Designing a minibinder against an oomycete CENP-V/GFA domain

Let us begin with the surface the binder covered on its target, a CENP-V/GFA domain-containing protein from Oomycota. It ran from a charged edge, across largely hydrophobic strands, to a short helix and neighboring loops. The binder was a helical protein of 64 residues. Every structure and outcome you will hear about was computed, not measured.

Target: MDKTVVSHSGACHCKRVKFEFDAEGDLVAFDCNCSICAMKRNIHTIVPKTAFRLLEGEDVLTTYTFNTHIAKHKFCSVCGVATRFIARINPEAVGITIACIAPGTLNNVVVQTYDGRNLLSTVS

Starting binder: QTMEEYYEEMKDRPGFRREADRMAEDVMEQMRQNGMSEADVERRRESLKKLLYEQLAAVLYNHQ

The two are predicted to dock like this:
Amino acid sequence: MDKTVVSHSGACHCKRVKFEFDAEGDLVAFDCNCSICAMKRNIHTIVPKTAFRLLEGEDVLTTYTFNTHIAKHKFCSVCGVATRFIARINPEAVGITIACIAPGTLNNVVVQTYDGRNLLSTVS
Amino acid sequence: QTMEEYYEEMKDRPGFRREADRMAEDVMEQMRQNGMSEADVERRRESLKKLLYEQLAAVLYNHQ
Repeated sequence: MDKTVVSHSGACHCKRVKFEFDAEGDLVAFDCNCSICAMKRNIHTIVPKTAFRLLEGEDVLTTYTFNTHIAKHKFCSVCGVATRFIARINPEAVGITIACIAPGTLNNVVVQTYDGRNLLSTVS
Repeated sequence: QTMEEYYEEMKDRPGFRREADRMAEDVMEQMRQNGMSEADVERRRESLKKLLYEQLAAVLYNHQ
């Protein structure tokens, strides 16, 4: 039993894209300085794709891919807000843009910052 | 090399483990400072470590 899991809701700015996901009210989010994340200001939380549900807006979502085309970033074609992405390393998980989450179910968000440009030397 | 293969290779390297474990402890300390109980931190410990291991691998893979 997971008594602390709640259903969070979220949307893009124009509200055409609406979604839900199940997670605890205390979230961990990630802030990576890779180029796509830095340019998008993509601070995100990660959940299993089975915990995520798109409710509205599939018809206005555009998918951006690059390089190997495995990572898939979804954004609203009307307002431009990126709401989620599927990362290369774990296609069974979805990264959800924190700024798109309605605050009523959030207790705390801990943001973990990665300096990916320098991490390779640190972990070798 | 696939991301899954990369993760399996990296998760056991001592330097990788040290960094991922450090990040997990940092997250747990921040949770404590934000008022999360020790019982709740301990309950989430293993899932947080798994998450940080996976995310560290993803970040490194994207910066190769």

Mutations always refer to the binder, and each step was compared with the working design, the best one so far.

1. We began with Q55->L in helix 3, where glutamine lay against target F30, I46 and Y114. Predicted binding deteriorated sharply. The model could not place the binder reliably, leaving no contacts to explain why, and the starting design stayed.

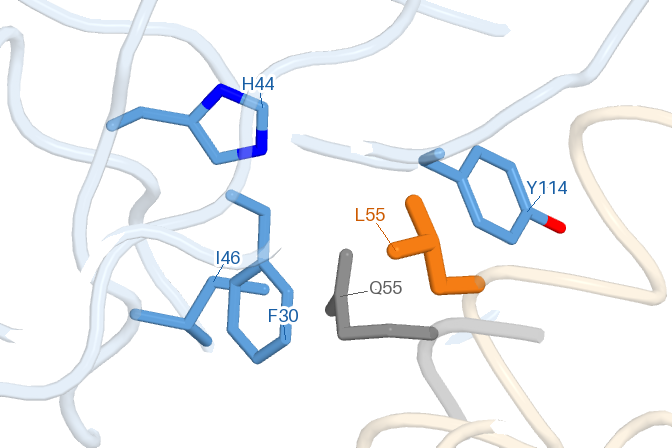
Q55->L near target F30, H44, I46 and Y114, with the old side chain gray, the new one orange and the target blue. Here and below, any dashes link polar atoms that lie close in one sampled model; some don't hold up in repeat predictions, and the text doesn't count them.

2. Next came N34->V in helix 2, with Q55->L and L56->I. N34 had touched target N108, Q55 its same neighbors, and L56 target Y114 and L119. Predicted affinity stood above that of the working design, and all three were carried forward. V34 still met N108, L55 covered F30 and I46, and I56 rested on L119. Leucine 55 evidently depended on its surroundings, though neither companion mutation could be credited alone.

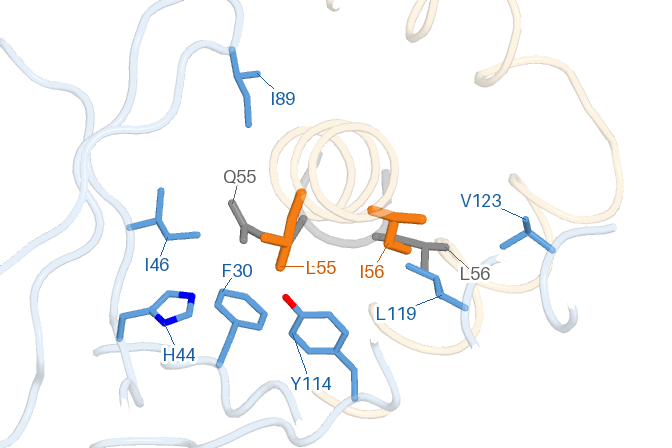
Q55->L and L56->I near target F30, I46, Y114 and L119.

3. D12->N changed a helix 1 residue with no lasting target contact. It was predicted to be favorable for binding and was kept. N12 made no lasting contact either, but binder E54 gained a hydrogen bond to the backbone of target N90. Any benefit of removing the charge was presumably indirect.

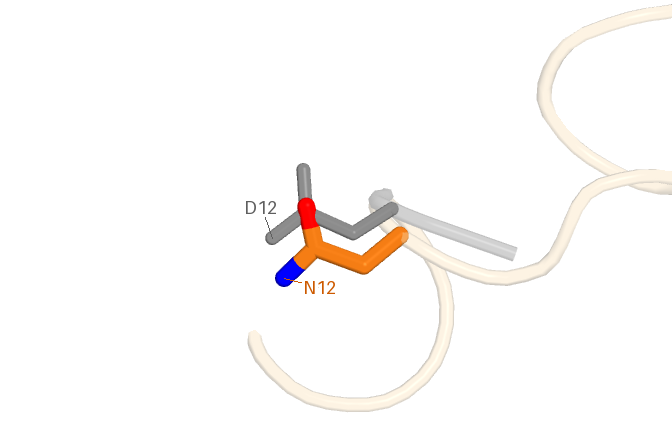
D12->N, with no target residue close enough to draw.

4. L52->I altered a helix 3 residue resting on target F30. The computed call was favorable, and it joined the working design. Isoleucine touched the same ring. Branching nearer the backbone may have fitted better, but the contacts did not show why.

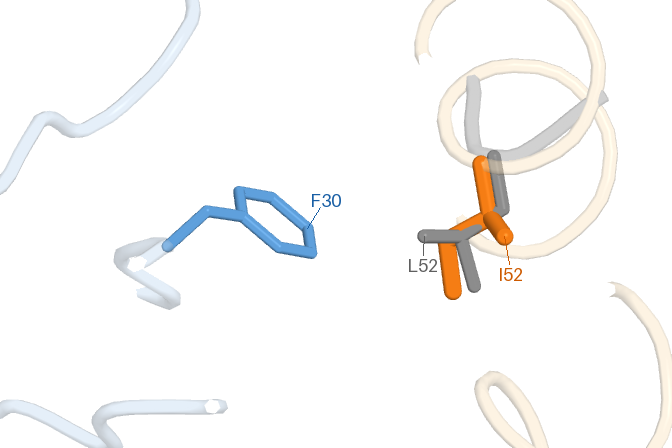
L52->I beside target F30.

5. L48->E replaced a helix 3 leucine that only grazed target V28. Predicted binding remained comparable, and leucine stayed. Glutamate settled against V28, while binder K50 and E54 lost their hydrogen bonds to target N90, so gains and losses may have balanced.

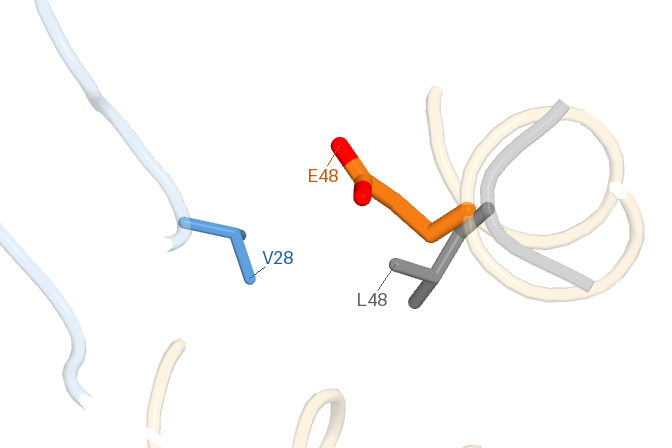
L48->E beside target V28.

6. L55->Q restored the original residue where leucine covered target F30 and I46. Modelled affinity fell below that of the working design, so we kept leucine. Glutamine hydrogen-bonded to target H44 and Y114 but left F30. In this background, covering that ring seemed worth more than polar bonds, although step 1 warned against generalizing.

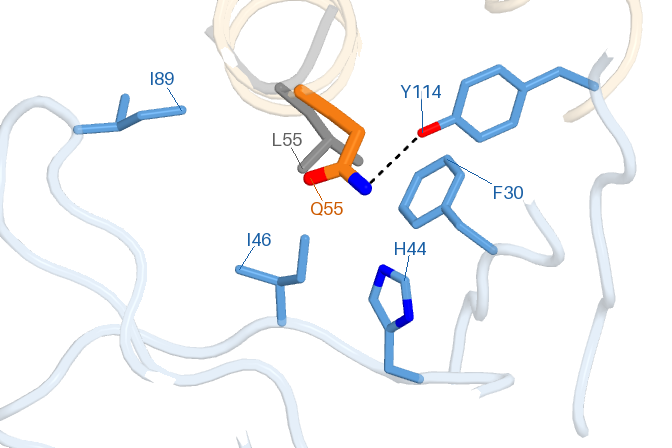
L55->Q among target F30, H44, I46 and Y114.

7. Q64->E changed the binder's last residue, which had no persistent partner. It was predicted to be neutral and was not adopted. Glutamate found no partner either, which probably explained the indifference.

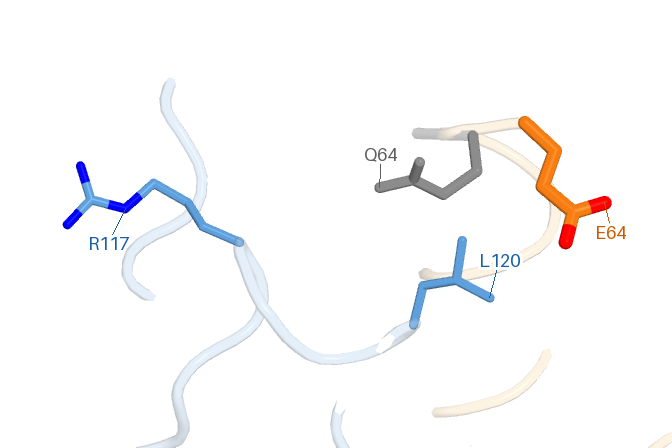
Q64->E near target R117 and L120.

8. M3->I, L51->V and L55->Y came together. M3, in helix 1, had brushed target I70 and R88, while both leucines covered target F30 and I46. The computed verdict was unfavorable, and we dropped the set. I3 met I70, V51 kept its partners, and Y55 added target Y114 and a hydrogen bond to H44. Tyrosine may have crowded the site, but no mutation was isolated.

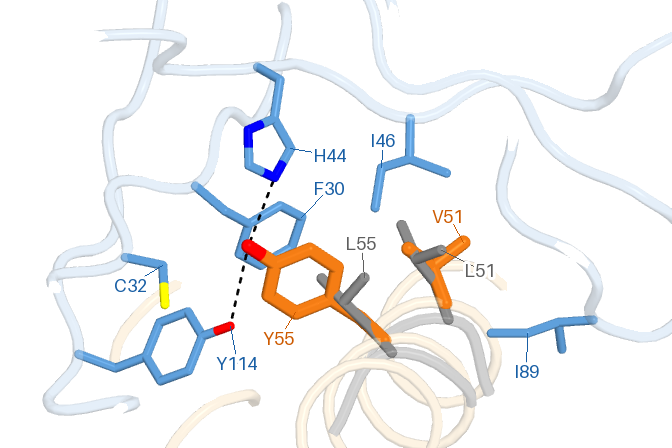
L55->Y and L51->V near target F30, H44, I46 and Y114.

9. We then saw G15->W in helix 2, with I52->N and A58->F in helix 3. G15 had skimmed target V123 and S124, I52 lay on F30, and A58 skimmed I70 and I89. Predicted binding deteriorated greatly, and none was retained. W15 reached V123, F58 met target I70, A71 and A87, and N52 traded F30 for hydrogen bonds to Q112 and Y114. Lost hydrophobic cover or added bulk could have been responsible.

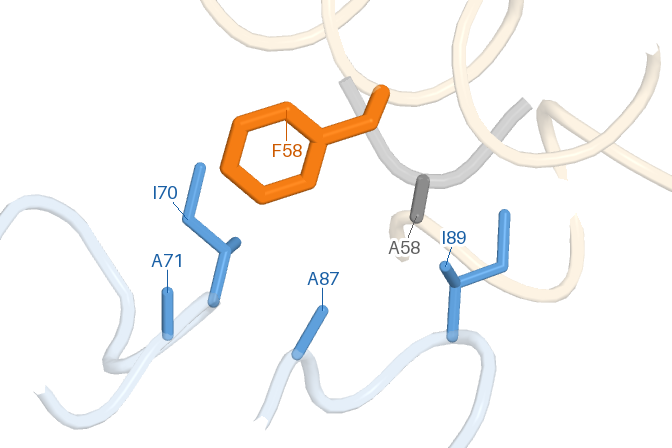
A58->F near target I70, A71, A87 and I89.

10. E19->D shortened a helix 2 side chain that leaned on target T122 and V123. Predicted affinity stood below that of the working design, so glutamate remained. Aspartate held no regular contact. Since the charge was unchanged, reach was probably what mattered.

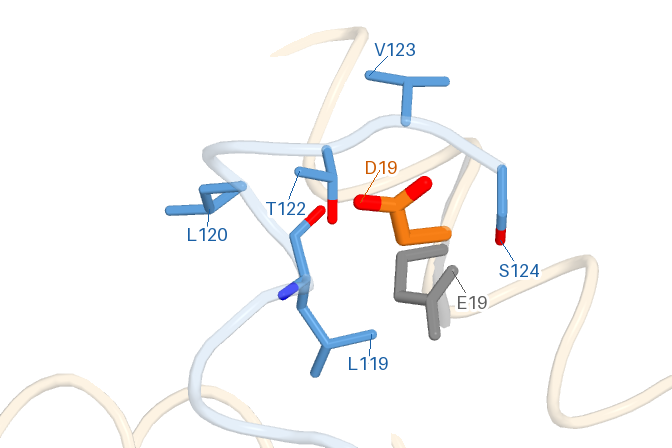
E19->D near target T122 and V123.

11. D40->W, R44->V and E54->H all lay in helix 3. D40 had no stable partner. R44 formed a salt bridge with target E24 and a hydrogen bond to the D26 backbone, while E54 touched I89 and bonded to the N90 backbone. The set was predicted to be strongly unfavorable and was discarded. No reliable placement emerged; losing arginine at this acidic edge was one plausible cause.

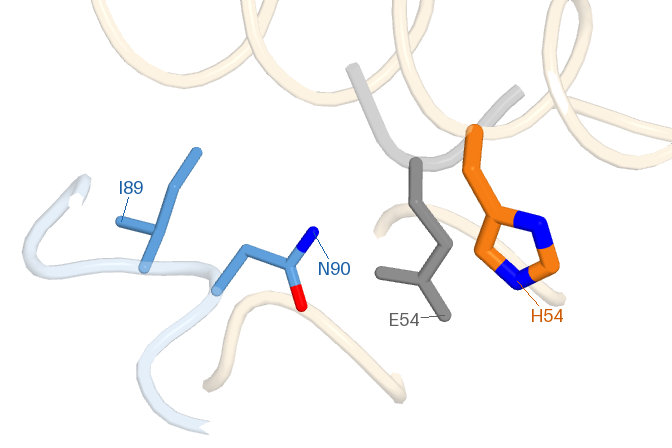
E54->H near target I89 and N90.

12. E54->D changed that same glutamate, beside target I89 and N90, on its own. The computed call was neutral, and glutamate stayed. Aspartate kept I89 but lost N90, while binder Y7 gained a hydrogen bond to the target R88 backbone. The bond from position 54 therefore looked replaceable.

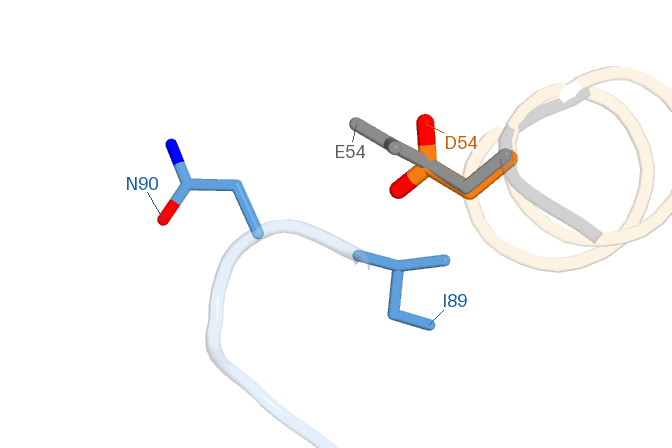
E54->D near target I89 and N90.

13. L60->I altered a helix 3 residue nestled against target L119, L120 and V123. Predicted binding remained comparable, so leucine stayed. Isoleucine kept the same partners, suggesting that this hydrophobic patch accepted either shape.

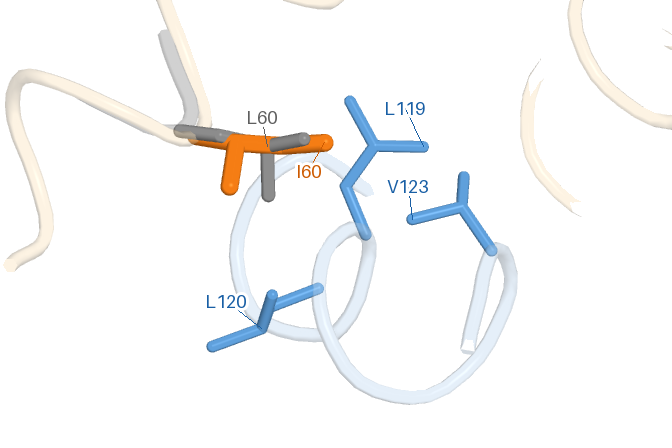
L60->I against target L119, L120 and V123.

14. M3->D, M23->E and A58->M followed. M3 had lightly touched target I70 and R88, M23 in helix 2 lay on Q112 and Y114, and A58 grazed I70 and I89. Modelled affinity stood far below that of the working design, and we set them aside. D3 formed a salt bridge with R88, E23 lost Q112, and M58 met target I70, F85 and I89. Partly burying a charge at 23, or crowding at 58, may have outweighed the new contacts.

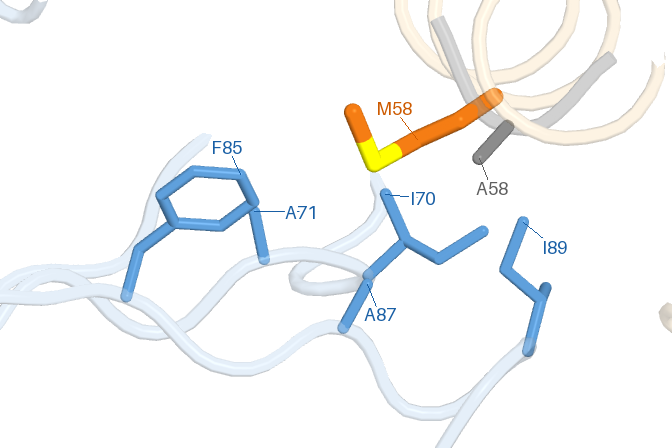
A58->M near target I70, F85 and I89.

15. V34->F, D40->Y and R44->E were combined. V34 had touched target N108 and V110, D40 had no regular partner, and R44 held target E24 and D26. The combination was predicted to be highly unfavorable and was not kept. F34 retained its neighbors and Y40 hydrogen-bonded to E24. E44 paired with target K3 but sat close to the negative E24. Repulsion was a likely contributor, though never tested alone.

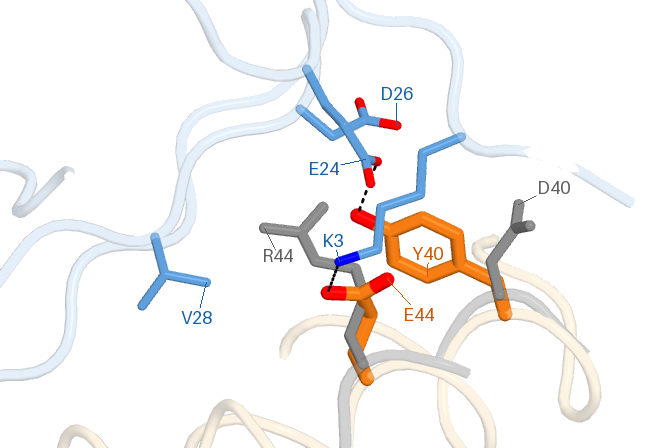
R44->E and D40->Y near target K3, E24 and D26.

16. L60->H returned to the leucine against target L119, L120 and V123. The predicted effect was unfavorable, and leucine remained. Histidine hydrogen-bonded to the L119 backbone but lost V123, and binder E19 lost its contacts too. A polar ring apparently suited this patch less than leucine or isoleucine.

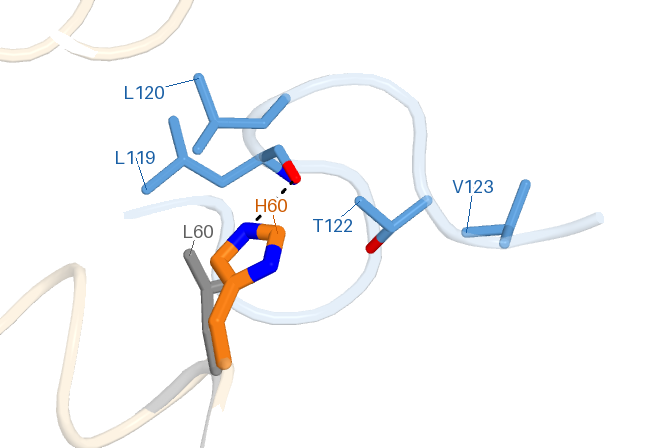
L60->H near target L119, L120 and V123.

17. F16->W enlarged a helix 2 residue whose backbone hydrogen-bonded to that of target V123. Predicted binding deteriorated, so phenylalanine stayed. Tryptophan only brushed V123, and the bond was gone. Perhaps the larger ring shifted the backbone.

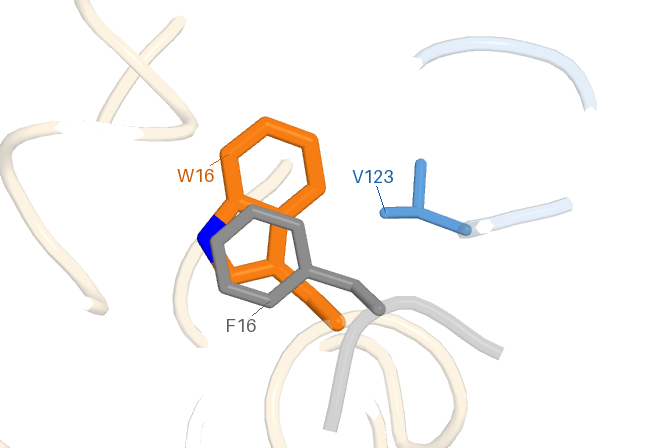
F16->W beside target V123.

The best design overall came from step 4 and carried D12->N, N34->V, L52->I, Q55->L and L56->I. Its predicted binding was far better than the starting binder's, with a confidently modelled interface.

Final binder: QTMEEYYEEMKNRPGFRREADRMAEDVMEQMRQVGMSEADVERRRESLKKLIYELIAAVLYNHQ

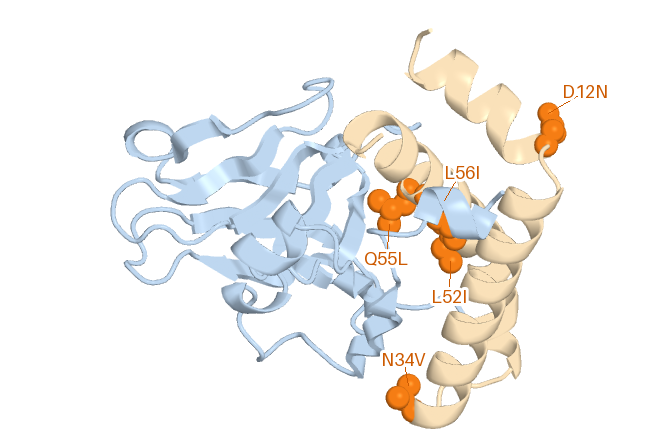
The final complex, with the target pale blue, the binder pale orange and the side chains that differ from the start as orange spheres.

So what did this target want? The predictions favored medium-sized hydrophobic side chains at binder positions 51, 52 and 55, over target F30 and I46, with leucine 55 preferred only once V34 and I56 had come in with it. Against the target helix bearing L119 and V123, they favored leucine or isoleucine at 60, the reach of glutamate at 19, and phenylalanine over tryptophan at 16. Arginine at 44, facing target E24, methionine at 23 and a small residue at 58 also seemed preferred, although that evidence came only from combined mutations.

The predictions argued against trading hydrophobic cover for hydrogen bonds in the final background and, more tentatively, against bulk at 58 or a negative charge beside target E24. New contacts alone were no guarantee of better predicted binding.